Helices rich in lysine, arginine and glutamate, with a few greasy side chains among them, lie beside a strand edge that carries tryptophan, alanine and isoleucine. A binder for this surface has to answer charge in one place and bury oily groups in another, often with neighboring residues of the same loop. The target is the gliding motility protein GldC from bacteria, and the binder is a nanobody. The structures and the rankings both came from a structure prediction model's own scoring of each sequence; nothing here was measured in a laboratory.

Target, GldC: MTRKSEIKFVVELDEKKMPEKILWQADDAEFEGMKEAKTMMLALWDKDDSLTLGIDLWTKDMLVNEMNMHFYQMMLKLGETYRKSTSDNETAKMFDDFASEFADKVKLFEKK
Binder, starting nanobody: EVQLVESGGGLVQAGGSLRLSCVASGITSKLYDNAWYRQPPGNERDWVATIDFAFTFYADSVKGRFTVSRDNAKNTLYLQMNSLEPEDTATYYCWDFLGRIWGQGTLVTVSS

The predicted pose of the binder on its target:
Amino acid sequence: MTRKSEIKFVVELDEKKMPEKILWQADDAEFEGMKEAKTMMLALWDKDDSLTLGIDLWTKDMLVNEMNMHFYQMMLKLGETYRKSTSDNETAKMFDDFASEFADKVKLFEKK
Amino acid sequence: EVQLVESGGGLVQAGGSLRLSCVASGITSKLYDNAWYRQPPGNERDWVATIDFAFTFYADSVKGRFTVSRDNAKNTLYLQMNSLEPEDTATYYCWDFLGRIWGQGTLVTVSS
């Protein structure tokens, strides 16, 4: 018997079709109802075409500082996913190194 | 600052079971992306299992024997280890991706 788990996204658009709210929920989540996010970056490896289909959204109230932190954390997560899925620690470390370079460039951890 | 404290390690005979716990303190949000790693004596730290949101992933060497779970009401990560083998002997560490922090480790020794 096949088990399934659903993840749902609802994107509310303004009159110009720009994302205003991003809501999500998932079966087996430890929360009820929908949670609100300011960004969603979805990447899917298409089985038939062997390519990545991406959907990248952010709401109007997403700040540059928040986007910088988001990209930093995503780069680190990409590195961990690569290491775990391929067992290639050396190549995975490249993501960590670049994330550090990015953080320095955008002054992510500097005090104002 | 988030701190992680592992417990539940000990000496067990091959074929036995242990349950490890990792309690997070100082956390301001839920645990989301957490993992167990292990470091066998004289060797590098190896990935064991991950719970990312509600989805679990396992290294091939532990599939079917280990189960990772999380109770966010208690800010606690668990590793249920069954059918233990001498090769499972290691110091086990919990990992929190968002905080980029390790626990201090708990030693598991599996005797033949």
């Amino acid at each position: 018997m096949t088990r399934k788990s659903e993840i749902k996204f609802v994107v509310e658009l303004d009159e110009k079709k720009m994302p205003e709210k991003i809501l999500w929920q998932a079966d087996d989540a430890e929360f009820e109802g929908m949670k609100e996010a300011k960004t969603m970056m979805l990447a899917l490896w298409d089985k038939d075409d062997s390519l990545t289909l991406g959907i990248d959204l952010w709401t109007k109230d997403m700040l540059v500082n928040e986007m910088n932190m988001h990209f930093y954390q995503m780069m680190l997560k990409l590195g961990e996913t690569y290491r775990k899925s391929t067992s290639d620690n050396e190549t995975a470390k490249m993501f960590d190194d670049f994330a550090s370079e990015f953080a320095d460039k955008v002054k992510l951890f500097e005090k104002k | 600052e988030v701190q992680l404290v592992e417990s539940g390690g000990g000496l067990v005979q091959a074929g036995g079971s242990l349950r490890l716990s990792c309690v997070a303190s100082g956390i301001t949000s839920k645990l989301y992306d957490n993992a167990w790693y292990r470091q066998p004596p004289g060797n590098e730290r190896d990935w064991v299992a991950t719970i990312d949101f509600a989805f679990t992933f396992y290294a091939d060497s532990v599939k079917g024997r280990f189960t990772v779970s999380r109770d966010n009401a208690k800010n606690t990560l668990y590793l249920q280890m069954n059918s233990l083998e001498p090769e499972d002997t290691a110091t086990y560490y919990c990992w929190d991706f968002l905080g980029r922090i390790w626990g201090q480790g708990t030693l598991v020794t599996v005797s033949s």

Both chains are numbered sequentially as shown, so the nanobody numbers do not follow an antibody scheme. In the starting model, binder D33 (CDR1) and D52 (CDR2) formed salt bridges with target K77. Binder T50 hydrogen-bonded to target K84, while F53, A54 and F55 in CDR2 faced the target's strands and nearby loops. In CDR3, F97 lay against target L76, K77 and E80. Each design below altered the working design, and replaced it only if it ranked higher.

The first design carried F55N, in CDR2. It ranked far lower, and the working design stayed as it was. F55 had rested against target I7, but the model gave no dependable placement for N55. A likely reason is that a polar amide is a poor partner for an oily isoleucine.

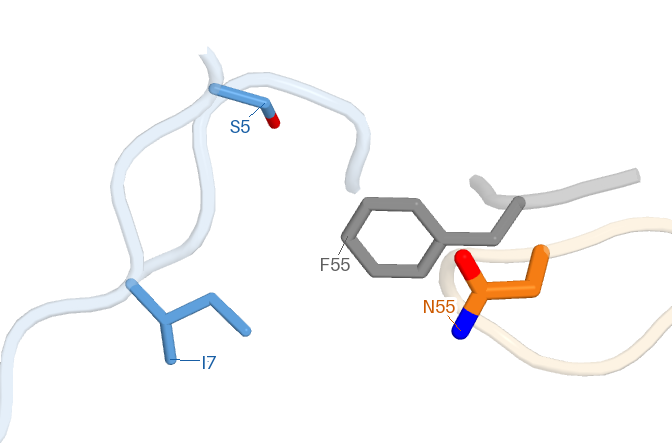
Close-up of F55N near target S5 and I7, with the old side chain gray, the new one orange and the target's residues blue. Here and below, any dashes link polar atoms that lie close in one sampled model; the description keeps to bonds found in a majority of the models.

The next design paired D33S in CDR1 with A54Y in CDR2. It was strongly disfavored by the calculation and was dropped. D33 had bridged to target K77, and A54 had touched target D28; neither new side chain was placed reliably. Serine has no charge to offer a lysine, which may account for part of the loss, but the two swaps cannot be separated.

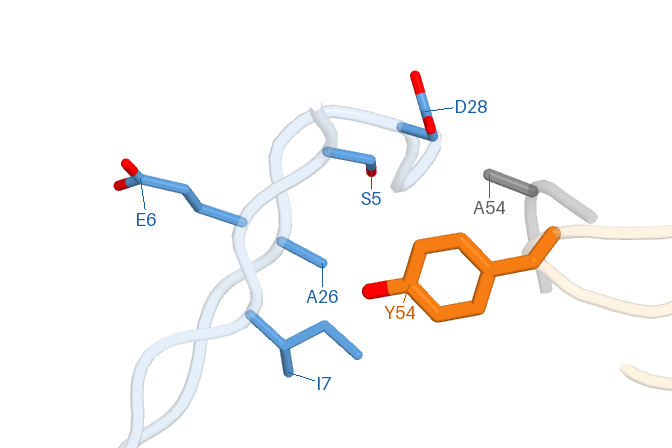
Close-up of A54Y, with target S5, E6, I7, A26 and D28 drawn.

D52K in CDR2 was then combined with L98W in CDR3. Predicted affinity fell sharply, so neither swap was kept. D52 had formed a salt bridge with target K77, whereas L98 had made no lasting contact. Neither replacement had a trustworthy position. Putting a lysine where an acid had faced K77 probably set like charges against each other, though W98 may also have contributed.

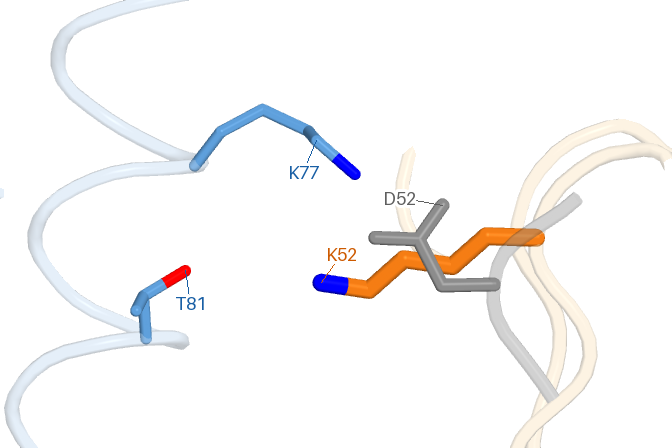
Close-up of D52K, with target K77 and T81 drawn.

Another design joined T50Y in CDR2 to L98F in CDR3. It ranked far higher and became the working design. T50's hydrogen bond to target K84 gave way to Y50 lying against E80 and K84, and F98 now reached Q73 and K77. Binder D46 gained a hydrogen bond to N89, W47 touched R83, and F53 paired backbone to backbone with E30. The D52 bridge to K77 and N72's contact with E30 were lost. The larger aromatic side chains probably helped by covering more of the helix, but the pair was never split.

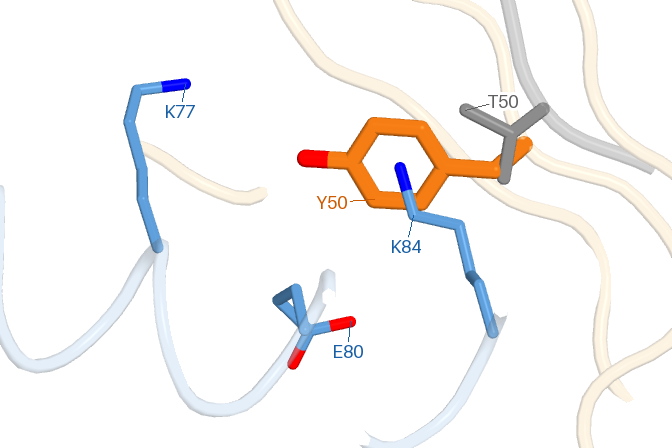
Close-up of T50Y, with target K77, E80 and K84 drawn.

A54V was tried alone in CDR2. The calculation hardly distinguished it from the working design, which was left unchanged. A54 had touched target D28; V54 also reached W24, A26 and A29. Meanwhile F53 picked up contact with E30 and lost A29. The extra contacts were not matched by any clear predicted gain, and the model does not show why.

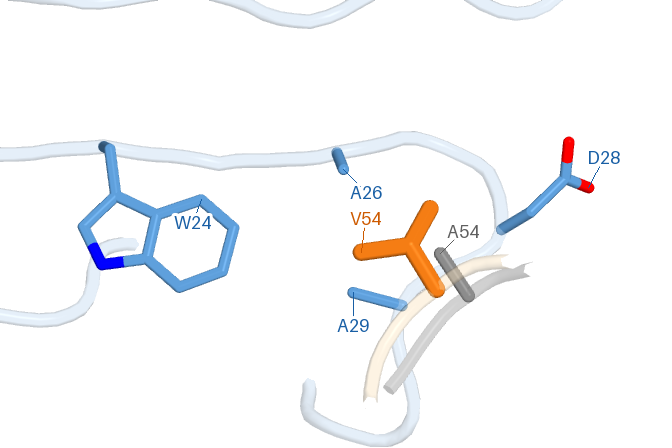
Close-up of A54V, with target W24, A26, D28 and A29 drawn.

Next door, F53V was made alone. This design was expected to be a stronger binder, and it was carried forward. F53 had touched target W24, A29 and F31 while its backbone bonded to that of E30. V53 kept W24, F31 and the backbone pairing but gave up A29, and W47 lost R83. The contact list shrank, so it does not explain the gain; it shows only that a smaller oily side chain was enough here.

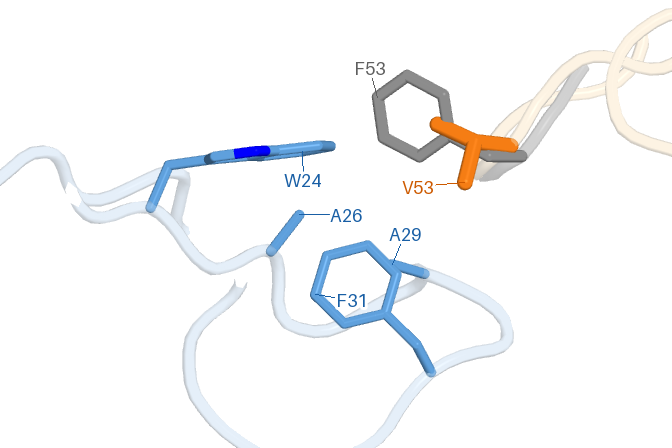
Close-up of F53V, with target W24, A26, A29 and F31 drawn.

A54H was the next single swap in CDR2. It ranked far lower and was set aside. A54 had rested against target D28 and A29. H54 instead hydrogen-bonded to S5 and to the backbone of D27, and touched I7 and A26. Two new hydrogen bonds did not rescue the design, perhaps because the bulkier, polar ring fitted this spot poorly.

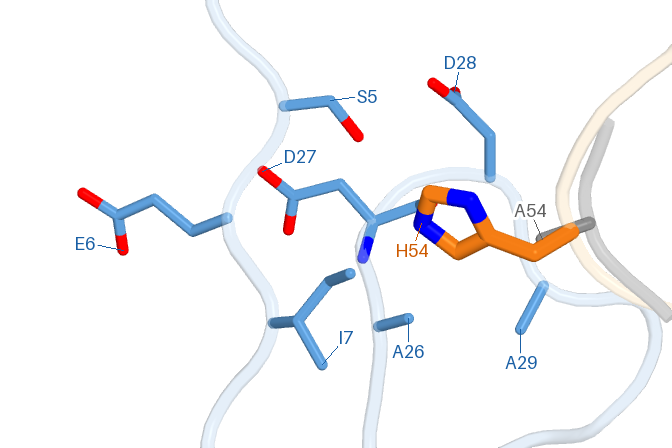
Close-up of A54H, with target S5, E6, I7, A26, D27, D28 and A29 drawn.

Two CDR2 neighbors changed together in A54W and F55S. Predicted affinity dropped steeply, and the working design stood. W54 lay against target I7 and D28, giving up A29. F55 had touched S5, but S55 held no lasting contact, and F98 also lost K77. A small polar serine probably could not replace the phenylalanine's surface, though W54 may share the blame.

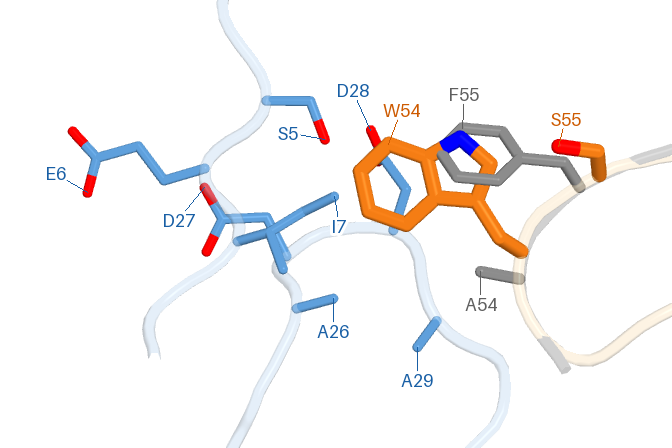
Close-up of A54W and F55S, with target S5, E6, I7, A26, D27, D28 and A29 drawn.

D33Q in CDR1 was tested with R100Y in CDR3. The calculation disfavored the pair heavily, and both residues reverted. D33 had bridged to target K77 and R100 had rested on L76, but neither replacement was confidently positioned. Glutamine is neutral and cannot form a salt bridge with lysine, a plausible cause that this pairing cannot prove.

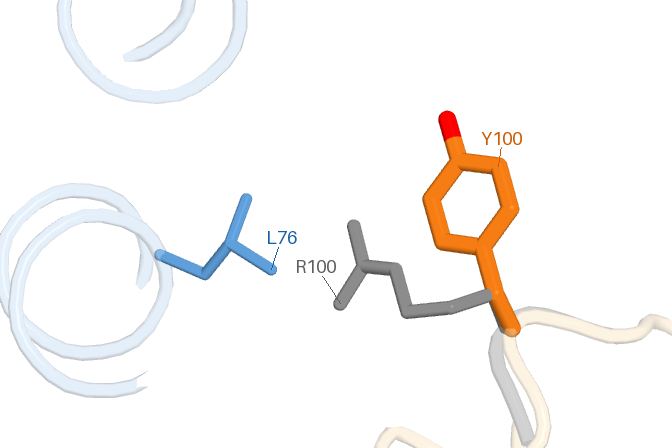
Close-up of R100Y, the variant laid onto the earlier design's pose, with target L76 drawn.

V53I in CDR2 came with F97W in CDR3. This design was expected to be a much weaker binder and went no further. I53 kept its backbone bond to target E30 and its contact with F31 but lost W24. W97 touched Q73, L76 and K77, no longer E80. Contacts from F57 to K84, F98 to K77 and R100 to L76 vanished too. The bulkier tryptophan may have disturbed the neighboring CDR3 contacts, but either swap could be responsible.

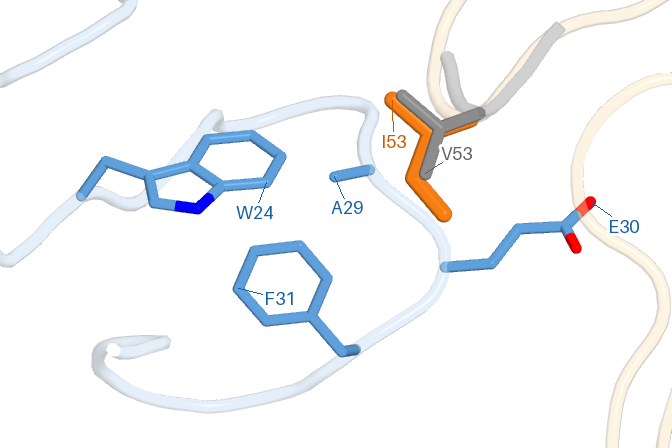
Close-up of V53I, with target W24, A29, E30 and F31 drawn.

A54L in CDR2 was paired with R100Y in CDR3. The design ranked lower, though not drastically, and was not adopted. L54 touched target I7 and A29 where A54 had met D28 and A29. Y100 kept L76 and added Y72 and a hydrogen bond to Q73. More contacts in CDR3 did not bring a better ranking, and the contacts do not say which swap cost more.

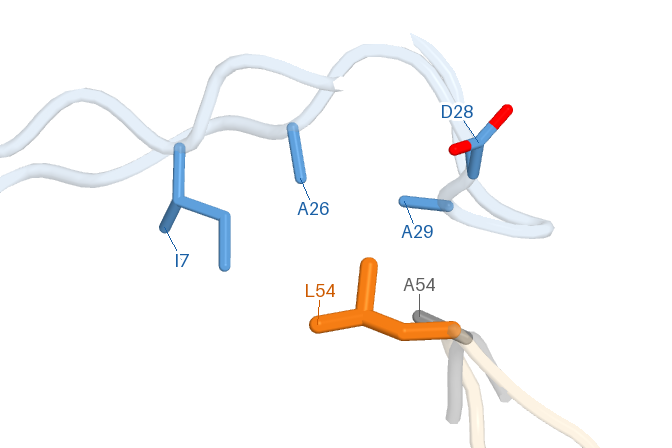
Close-up of A54L, with target I7, A26, D28 and A29 drawn.

A54V returned, this time with F97L in CDR3. The pair was favored by the calculation and became the working design. V54 spread over target W24, A26, D28 and A29, while L97 held the same three residues as F97: L76, K77 and E80. Elsewhere Y37 reached R83, D52 regained its bridge to K77 and F55 touched I7 again, while V53 lost F31. A54V had been neutral alone in an earlier background, which hints that leucine mattered, but F97L was never tested by itself.

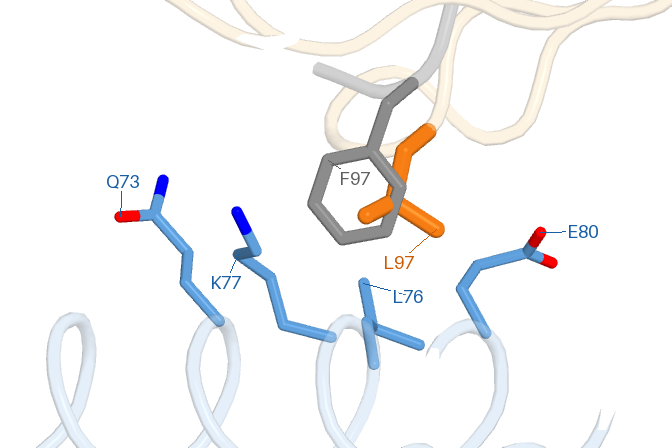
Close-up of F97L, with target Q73, L76, K77 and E80 drawn.

L97I tested the same CDR3 position alone. It ranked lower, and leucine stayed. I97 still touched target L76 and E80 but lost K77. F57 lost K84, and R100 lost its hydrogen bond to the backbone of D96. Leucine and isoleucine are equally oily and similar in size, so the side chain's shape probably made the difference.

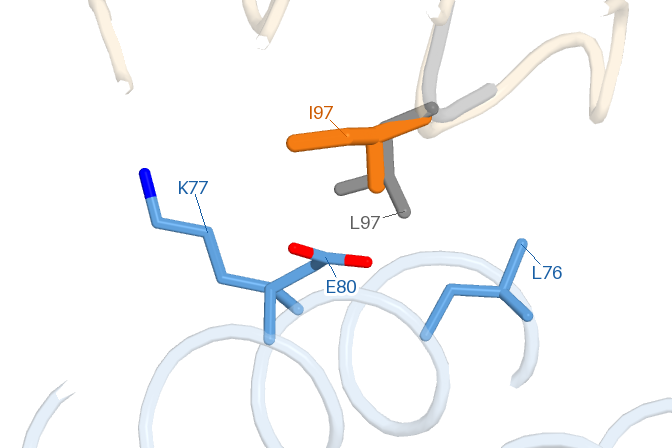
Close-up of L97I, with target L76, K77 and E80 drawn.

F55L and F57T changed two CDR2 phenylalanines at once. Predicted affinity fell, and both swaps were discarded. F55 had rested on target I7, but L55 kept no lasting contact. T57 exchanged F57's contact with K84 for a hydrogen bond to it, and V54 lost D28 and A29. The loss of aromatic surface is a reasonable suspect, without showing which position mattered more.

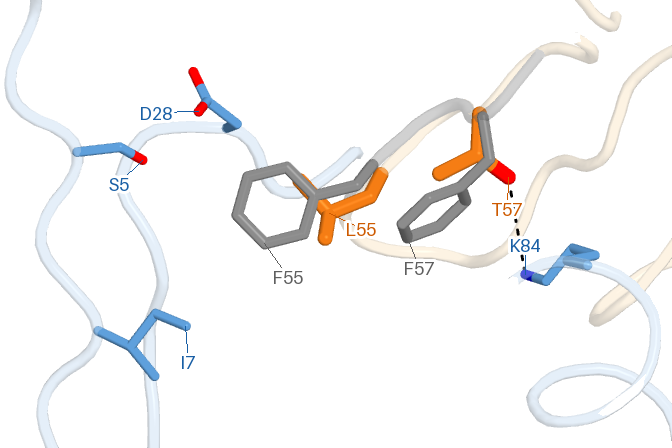
Close-up of F55L and F57T, with target S5, I7, D28 and K84 drawn.

Y50W in CDR2 was joined to L97I in CDR3. The design ranked far lower and was rejected. W50 kept target E80 and K84 and added T81; I97 again lost K77. R100 lost its hydrogen bonds to the backbone of D96 and to target S100. L97I alone had cost less, so W50 probably did harm of its own, perhaps through its greater bulk.

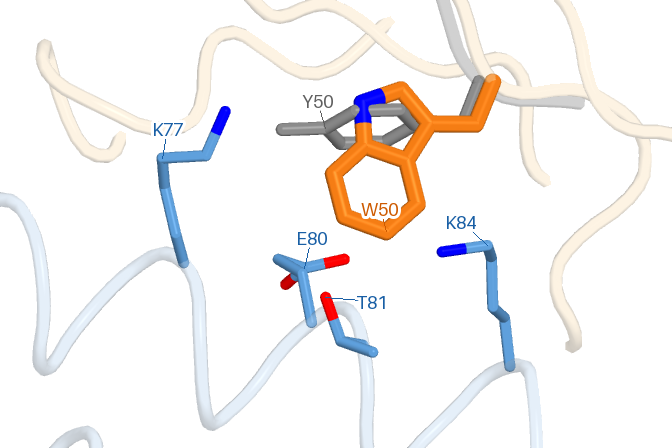
Close-up of Y50W, with target K77, E80, T81 and K84 drawn.

Y50L in CDR2 was combined with R100Y in CDR3. It was expected to be a weaker binder, and the working design remained. L50 touched the same target residues as Y50, E80 and K84. Y100 rested on L76 and D96 and hydrogen-bonded to D96, but lost the bond to S100; V53 regained F31. Removing arginine's positive charge near acidic D96 may have hurt, though Y50L could have done so as well.

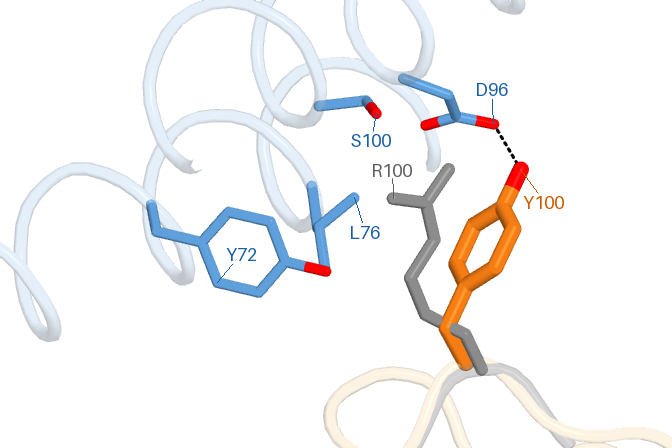
Close-up of R100Y, with target Y72, L76, D96 and S100 drawn.

The best design overall was therefore the one that brought in V54 and L97, on top of Y50, F98 and V53. It ranked far above the starting nanobody.

Final nanobody: EVQLVESGGGLVQAGGSLRLSCVASGITSKLYDNAWYRQPPGNERDWVAYIDVVFTFYADSVKGRFTVSRDNAKNTLYLQMNSLEPEDTATYYCWDLFGRIWGQGTLVTVSS

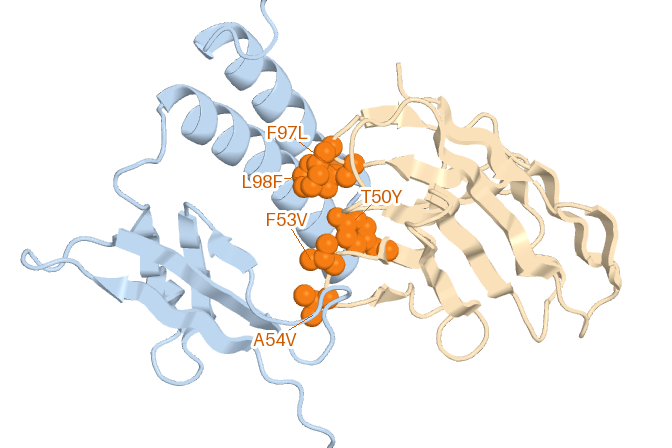
The whole final complex, with the target pale blue, the binder pale orange and the side chains that differ from the start as orange spheres.

Taken together, the predictions favor a binder that meets target K77 with acids. D33 kept its salt bridge there, and both neutral replacements ranked far lower, though always alongside another swap. D52 also suits an acid, but its bridge came and went, so the case for it is softer. Against K84 and E80, tyrosine at 50 looked best; tryptophan and leucine fared worse in paired tests. On the strand side, phenylalanine at 55 is the clearest need, since asparagine alone was costly. Position 53 accepted a compact valine, and 54 tolerated alanine or valine, while histidine alone did badly and designs with larger residues there ranked lower. In CDR3, leucine at 97 beat isoleucine directly, phenylalanine at 98 arrived with a large gain shared with Y50, and arginine at 100 was never improved on by tyrosine, though that swap was never tried alone. What the predictions advise against is losing the acid facing K77, putting polar groups in place of F55, adding bulk at 54, and judging a swap by its number of contacts alone.